# Designing an antibody against YfcL

A single tryptophan sits among leucines and many acidic side chains on a largely helical face of YfcL, a protein from Asticcacaulis taihuensis. This face is the target of an antibody Fv.

Target: MIDLDVDAGANAIVQLLEHYKTGQLERGVAAQQLMTFLGEAAQGMDLTADEDKRIEVYVMTLLRWIETDDLNPDEAASDLCDMRELAEANDPEFLDLLDTDAE

Starting antibody: VH: EVQLVESGGGLVQPGGSLRLSCAASGFTISRLYIHWVRQAPGKGLEWVASIYPDDGSTYYADSVKGRFTISADTSKNTAYLQMNSLRAEDTAVYYCARSPGSRLNNGRSRLSYWGQGTLVTVSS VL: DIQMTQSPSSLSASVGDRVTITCRASQSIGNNLAWYQQKPGKAPKLLIYSASKLRSGVPSRFSGSRSGTDFTLTISSLQPEDFATYYCQQMDLDTGIFTFGQGTKVEIK

Computed backbone of the complex, before any changes:
């Protein structure tokens, strides 16, 4: 369960991603925690089912970049906190940014 | 509502100084990039500088390095462009713009929100 | 520095026409290209990001595509409100330097 305090939340995300990167946390468990983190942030946006699915795609792409060293845990945690701030502000840029180029 | 409002433009002589402000509302600038982009009369867009307030990283166009300084005061939710040693070719409308900090989808490279601009005229 | 060469510099078209504007990058930039619309006296407005992705709220008559280092903005059926100047833009991921094309002015006959 992720604490929504921004500073505490960022540290918890870094630790989660470091455990994922070292193989101490399974991908499915890491993905579910990150999807819950973003999904809770976006509750006020009334996302459609397709938009919720795009959160999953975003999270899975982020975890792949951690695996390939294209994104380190600190950078990824910063990205996730930035996404949370957009979602909490009901900023439609949140939806645009879910569309990754990682394919 | 996301807004960026530039201020501080005006008439200044060559060699003079001027400080522009970009006041943000509807979002917190700390985890977003703030950019200055200028447009000379009748000309195209030219990027000037960027800042990421969270870590203080700054970036400058070669044409302004050593003369311009971008900064931010997160307590005032405002970015600044200090312009020194101004030249006639610095005459332009100066826009501030924001981009997301997200690295995964290259959010930094998309200037998603812009202010209305403030005119700087450098003339004797 | 990466150069962006935009063409044409201007064009005239009628309402309903298909309009195509191109940008060429001097080296590979992947899909890291955006398109902006600017009306006289106004700030630019983001239309397309990542070469082909439409920003939320932008009409579907706008589209973007890429072939290698050549990028295209297409307006499928020009409307009176599309009279504007259009700019492409990239950011060099290594240096953080942004470069804009010189612009294409679209005039409605």
């Amino acid at each position: 369960m992720i604490d929504l305090d921004v500073d505490a939340g960022a540290n918890a995300i870094v630790q989660l991603l470091e455990h994922y990167k070292t193989g101490q946390l399974e991908r499915g468990v890491a993905a579910q925690q990150l999807m819950t983190f973003l999904g809770e942030a976006a509750q006020g946006m009334d996302l459609t089912a397709d938009e919720d699915k795009r959160i999953e795609v975003y999270v899975m792409t982020l975890l792949r970049w951690i695996e390939t060293d294209d994104l380190n845990p600190d950078e990824a945690a910063s990205d996730l906190c930035d996404m949370r701030e957009l979602a909490e502000a009901n900023d439609p840029e949140f939806l645009d940014l879910l569309d990754t180029d990682a394919e | 509502e996301v807004q960026l409002v530039e201020s501080g433009g005006g008439l200044v002589q060559p060699g003079g100084s001027l400080r522009l402000s970009c006041a943000a509302s509807g979002f917190t600038i700390s985890r977003l990039y703030i950019h200055w982009v200028r447009q000379a009369p009748g000309k195209g867009l030219e990027w000037v500088a960027s800042i990421y307030p969270d870590d203080g990283s700054t970036y400058y166009a070669d044409s302004v390095k050593g003369r311009f300084t971008i900064s931010a005061d997160t307590s005032k939710n405002t970015a600044y462009l200090q312009m020194n040693s101004l030249r006639a070719e610095d005459t332009a409308v100066y826009y501030c713009a924001r981009s997301p900090g997200s690295r995964l989808n290259n959010g930094r490279s998309r200037l998603s929100y812009w202010g209305q601009g403030t005119l700087v005229t450098v003339s004797s | 520095d990466i150069q962006m060469t935009q063409s044409p510099s201007s064009l005239s078209a009628s309402v309903g026409d298909r309009v195509t504007i191109t940008c060429r990058a001097s080296q590979s930039i992947g899909n890291n290209l955006a398109w902006y619309q600017q009306k006289p006296g106004k700030a630019p407005k983001l239309l397309i990001y990542s070469a082909s992705k439409l920003r939320s709220g932008v009409p579907s008559r706008f589209s973007g595509s890429r072939s290698g280092t050549d990028f295209t903005l297409t307006i499928s059926s020009l409307q009176p409100e599309d009279f504007a100047t259009y700019y492409c833009q990239q950011m060099d991921l290594d240096t953080g330097i942004f470069t804009f094309g010189q612009g294409t002015k679209v005039e409605i006959k």

Numbering runs sequentially along each chain. All structures and binding effects here are computed estimates, untested by experiment.

## Design 1

Problem: Heavy-chain Arg31 rests on target Asp82, and Pro100 on target Glu93 and Leu97. If the starting design acquires arginine 31 to tyrosine and proline 100 to tyrosine, which way does predicted binding move?

Solution: Downward. Tyr31 only grazes the target, while Tyr100 meets target Asp82, Leu86 and Leu97. Heavy-chain Arg103 loses several contacts, so the added bulk may disturb its loop.

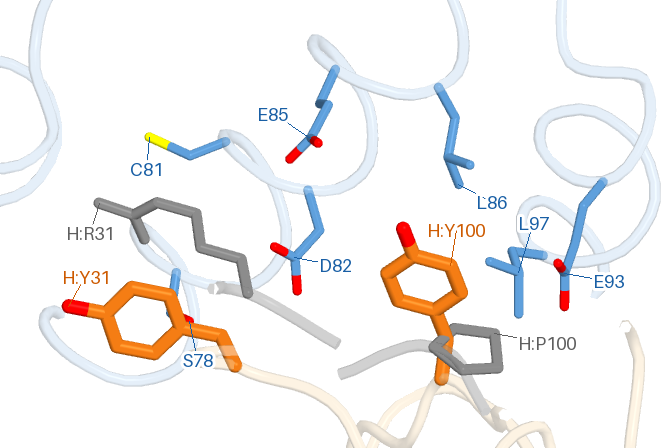
Heavy-chain arginine 31 and proline 100 to tyrosine near target Asp82, Leu86 and Leu97, with old side chains gray, new ones orange and target residues blue. The close-ups each come from a single predicted structure, whose polar contacts are dashed; the text follows the consensus of the predictions, so the two can differ.

## Design 2

Problem: Heavy-chain Pro100 touches target Glu93 and Leu97. Does proline 100 to valine alone at least match the starting design's predicted binding?

Solution: Yes, and surpasses it, so valine is carried forward. It packs against target Leu86 and Leu97, and a compact hydrocarbon side chain plausibly suits these leucines.

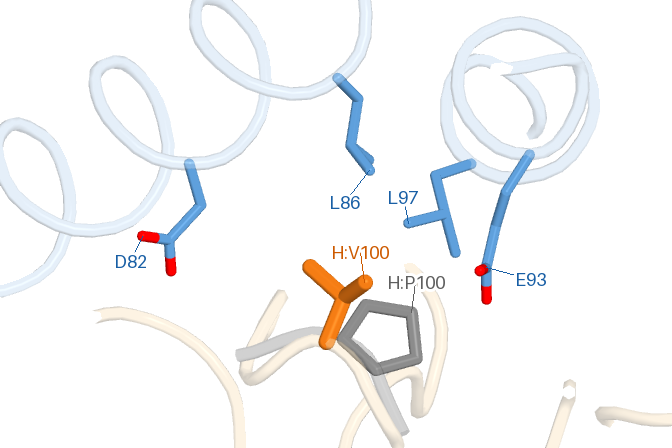
Heavy-chain proline 100 to valine beside target Leu86, Glu93 and Leu97.

## Design 3

Problem: Heavy-chain Thr28 brushes target Glu85, and Val100 contacts target Leu86 and Leu97. Are threonine 28 to serine and valine 100 to proline expected to increase affinity?

Solution: No; a decrease is expected. Ser28 remains peripheral, while Pro100 trades target Leu86 for Glu93. Undoing the previous gain is the likely cause.

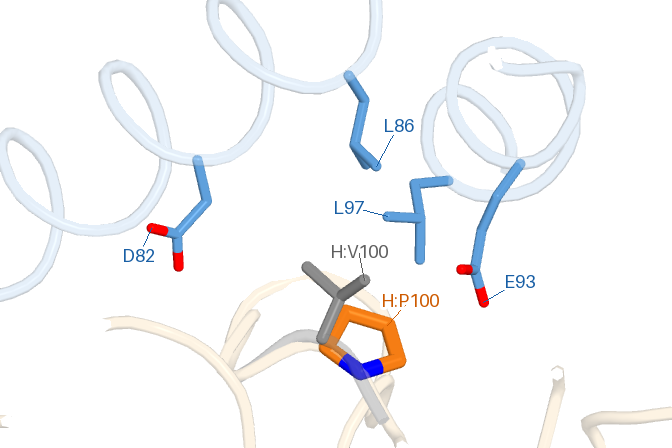
Heavy-chain valine 100 to proline beside target Leu86, Glu93 and Leu97.

## Design 4

Problem: Heavy-chain Val100 lies against target Leu86 and Leu97, which Gly107 approaches only at Leu97. Where do valine 100 to glycine and glycine 107 to asparagine take modeled binding?

Solution: Probably nowhere, and valine stays. The antibody shifts, giving up the valine's packing and salt bridges to target Asp82 and Asp91. New hydrogen bonds may compensate, from heavy-chain Asn107 to target Asp79 and heavy-chain Thr28 to target Glu85.

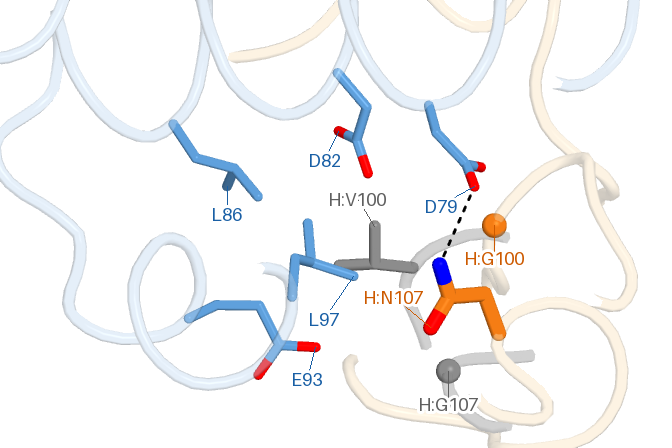
Heavy-chain valine 100 to glycine and glycine 107 to asparagine near target Asp79, Leu86 and Leu97.

## Design 5

Problem: Heavy-chain Arg98 forms salt bridges with target Asp91 and Glu93. Is arginine 98 to asparagine predicted to bind at least as well as the best design so far?

Solution: No, it falls short. Asn98 makes no lasting target contact, presumably because a short, neutral side chain cannot replace arginine's reach and charge.

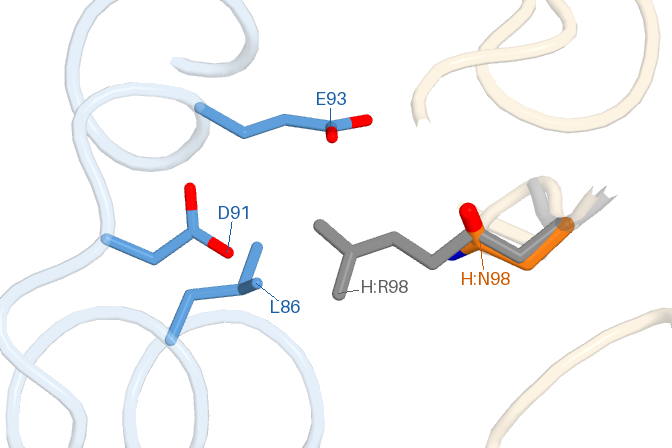
Heavy-chain arginine 98 to asparagine near target Asp91 and Glu93.

## Design 6

Problem: Heavy-chain Tyr113 hydrogen-bonds to target Asp91. Is tyrosine 113 to tryptophan expected to raise affinity?

Solution: No; little change is expected, and tyrosine stays. Trp113 only skims target Asp91 and Glu93, suggesting that the lost hydrogen bond contributes little.

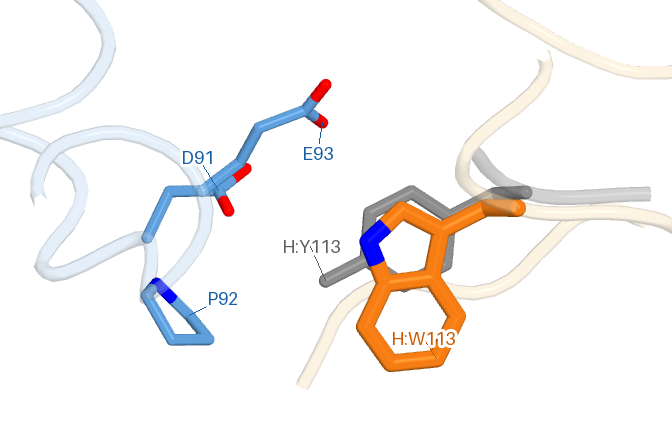
Heavy-chain tyrosine 113 to tryptophan near target Asp91 and Glu93.

## Design 7

Problem: Heavy-chain Arg31 now forms a salt bridge with target Asp82 and hydrogen-bonds to the backbone of target Ser78. Which way does arginine 31 to tyrosine alone move predicted binding?

Solution: Downward. Tyr31 loses both interactions and just grazes target Asp82 and Glu85. This acidic patch seems to prefer a positive charge, which may also partly explain Design 1.

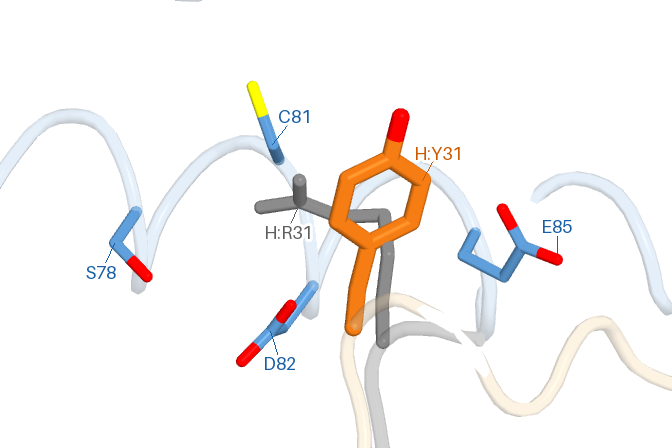
Heavy-chain arginine 31 to tyrosine near target Ser78, Asp82 and Glu85.

## Design 8

Problem: Heavy-chain Arg103 lies across target Leu71, Glu75 and Asp79, holding the last by a salt bridge and a backbone hydrogen bond. Heavy-chain Ser112 hydrogen-bonds to target Glu93. With arginine 103 to glycine and serine 112 to glutamine, does predicted binding match the best design so far?

Solution: No, it falls far short, and the antibody cannot be placed reliably on the target. Glycine removes a large packing surface and glutamine may crowd its neighbors, but their effects cannot be separated.

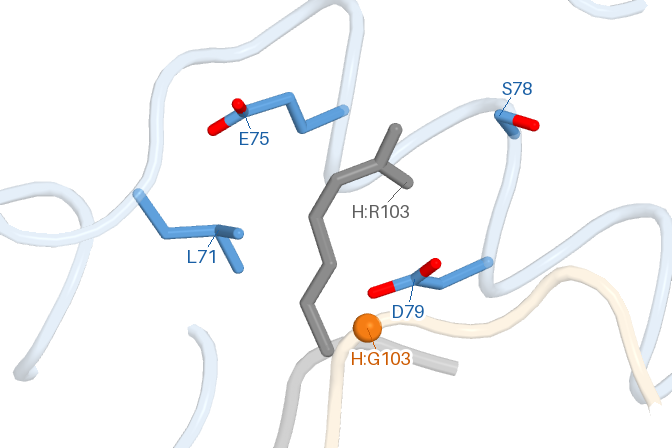
Heavy-chain arginine 103 to glycine near target Leu71, Glu75 and Asp79.

## Design 9

Problem: Heavy-chain Gly26 lightly touches target Ala89, as Tyr52 does target Ser78 and Asp82. Are glycine 26 to tyrosine and tyrosine 52 to proline expected to increase affinity?

Solution: No; it is expected to stay about level, and neither is kept. Tyr26 remains marginal and Pro52 has no persistent contact. Both probably lie too near the rim to matter much.

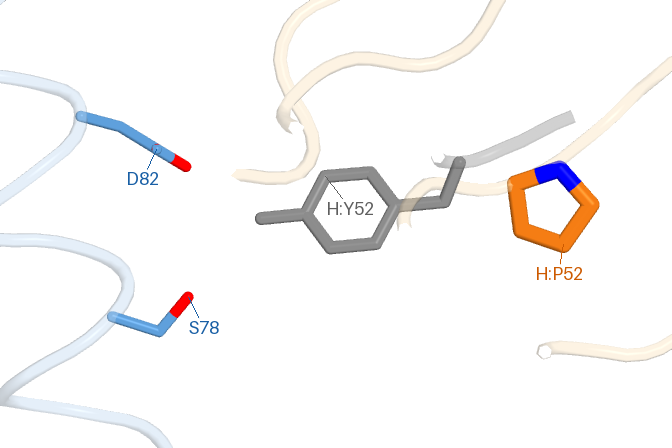
Heavy-chain tyrosine 52 to proline near target Ser78 and Asp82.

## Design 10

Problem: Heavy-chain Val100 packs against target Leu86 and Leu97, and Arg110 forms salt bridges with target Glu93 and Asp96. Where do valine 100 to isoleucine and arginine 110 to phenylalanine send modeled binding?

Solution: Downward. Ile100 retains both leucines, but Phe110 hardly engages the target. Its missing salt bridges are the likelier cause, even though light-chain Arg55 picks up target Asp96.

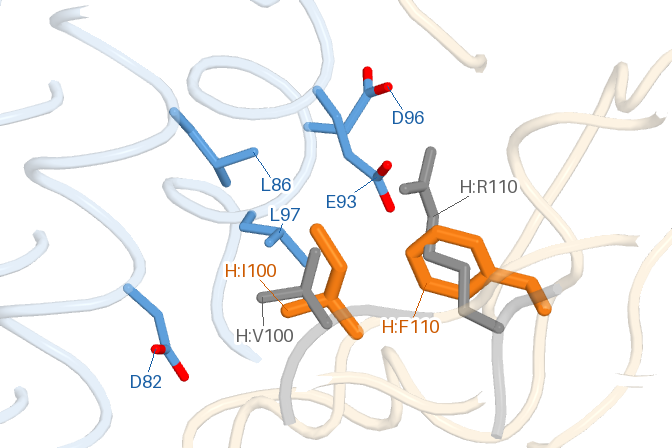
Heavy-chain valine 100 to isoleucine and arginine 110 to phenylalanine near target Leu86, Glu93, Asp96 and Leu97.

## Design 11

Problem: Heavy-chain Ser102 skims target Tyr58, Asp79 and Leu97, while light-chain Tyr49 hydrogen-bonds to the backbone of target Asp96. Do serine 102 to isoleucine and tyrosine 49 to tryptophan preserve at least the predicted binding of the best design so far?

Solution: Yes, they improve on it, and both are carried forward. Ile102 packs against target Tyr58, Asp79, Met83 and Leu97, and Trp49 rests on target Asp96. Burying more nonpolar surface probably helps, though either substitution could be responsible.

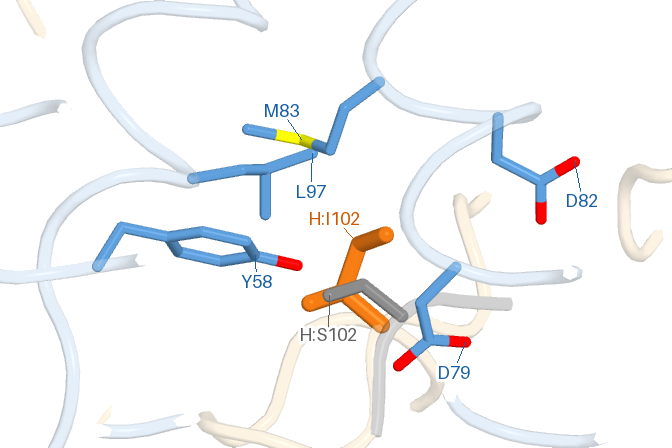
Heavy-chain serine 102 to isoleucine among target Tyr58, Asp79, Met83 and Leu97.

## Design 12

Problem: Heavy-chain Asn105 hydrogen-bonds to the backbone of target Leu97 and Asp99, and Arg110 pairs with target Glu93 and Asp96. Are asparagine 105 to aspartate and arginine 110 to threonine expected to raise affinity?

Solution: No; a large decrease is expected. Asp105 merely rests on target Thr100, and Thr110 loses steady contact. The pair removes hydrogen bonds and salt bridges while making the loop more negative, probably a poor match for an acidic surface.

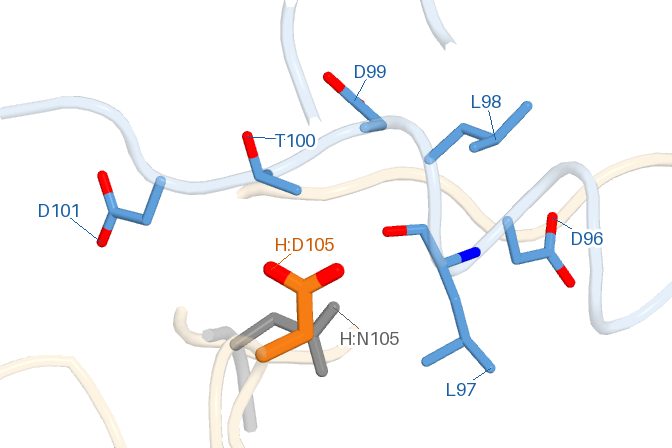
Heavy-chain asparagine 105 to aspartate near target Leu97, Asp99 and Thr100.

## Design 13

Problem: Heavy-chain Arg103 covers target Leu71 and Glu75 and forms a salt bridge with Asp79, while Arg110 pairs with target Glu93 and Asp96. Which way do arginine 103 to tyrosine and arginine 110 to lysine move predicted binding?

Solution: Upward, and both are carried forward. Tyr103 gives up the salt bridge but keeps the packing and a backbone hydrogen bond to target Asp79. Lys110 retains both of its salt bridges. Position 103 may need breadth more than charge, though neither substitution is tested alone.

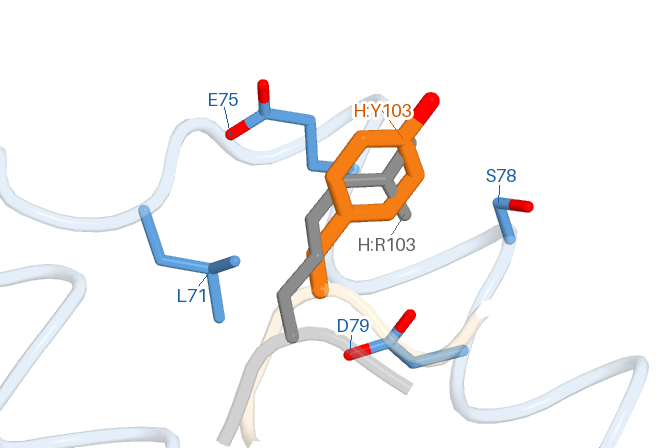
Heavy-chain arginine 103 to tyrosine beside target Leu71, Glu75 and Asp79.

## Design 14

Problem: Heavy-chain Asn106 hydrogen-bonds to target Asp101, and light-chain Leu54 brushes target Asp96. With asparagine 106 to aspartate and leucine 54 to tyrosine, is predicted binding at least that of the best design so far?

Solution: Yes, it roughly matches it, but neither is kept. Tyr54 remains peripheral. Asp106 puts a like charge beside target Asp101, and light-chain Ser50 loses its hydrogen bond there. The contacts do not explain why this costs so little.

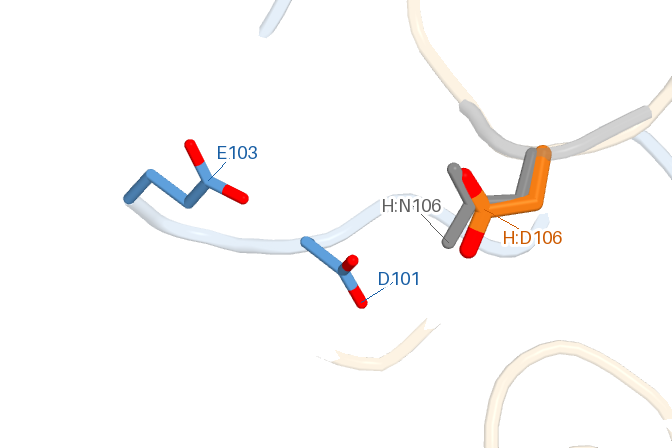
Heavy-chain asparagine 106 to aspartate near target Asp101 and Glu103.

## Design 15

Problem: Heavy-chain Tyr103 spans target Leu71, Glu75 and Asp79, and Asn106 hydrogen-bonds to target Asp101. Are tyrosine 103 to leucine and asparagine 106 to proline expected to increase affinity?

Solution: No; a decrease is expected. Leu103 keeps its backbone hydrogen bond to target Asp79 but no longer packs against it, and Pro106 only grazes target Asp101. Reduced coverage or a proline-constrained loop could be responsible.

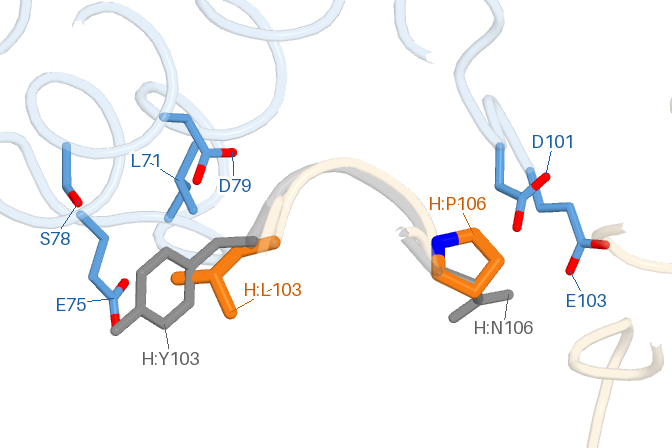
Heavy-chain tyrosine 103 to leucine and asparagine 106 to proline near target Leu71, Glu75, Asp79 and Asp101.

## What the target favors

The best overall is Design 13, with a confidently modeled interface and predicted binding far better than at the start. It carries heavy-chain Val100, Ile102, Tyr103 and Lys110, plus light-chain Trp49.

Final antibody: VH: EVQLVESGGGLVQPGGSLRLSCAASGFTISRLYIHWVRQAPGKGLEWVASIYPDDGSTYYADSVKGRFTISADTSKNTAYLQMNSLRAEDTAVYYCARSVGIYLNNGRSKLSYWGQGTLVTVSS VL: DIQMTQSPSSLSASVGDRVTITCRASQSIGNNLAWYQQKPGKAPKLLIWSASKLRSGVPSRFSGSRSGTDFTLTISSLQPEDFATYYCQQMDLDTGIFTFGQGTKVEIK

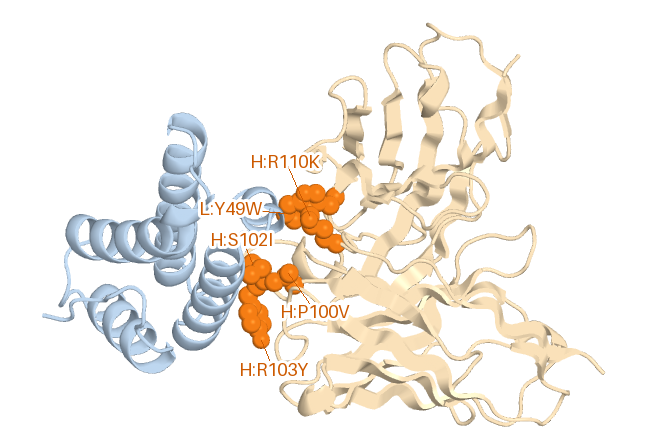
The final complex, with the target pale blue, the antibody pale orange and side chains that differ from the start as orange spheres.

The predictions favor a hydrophobic center on the third heavy-chain binding loop: valine at 100 against target Leu86 and Leu97, isoleucine at 102 against target Met83, and a broad side chain at 103 over target Leu71, Glu75 and Asp79. Heavy-chain Leu104, never varied, meets target Tyr58, Leu62 and Trp65, while light-chain Trp49 covers target Asp96 and Leu97.

Around this center they favor positive charges: heavy-chain Arg31 for target Asp82, Arg98 for target Asp91 and Glu93, and lysine or arginine at 110 for target Glu93 and Asp96. Heavy-chain Asn105 supplies hydrogen bonds to the target backbone.

They argue against neutralizing heavy-chain 31, 98 or 110 and against proline at 100. On the evidence of paired substitutions only, they also discourage shrinking 103 or making 105 acidic.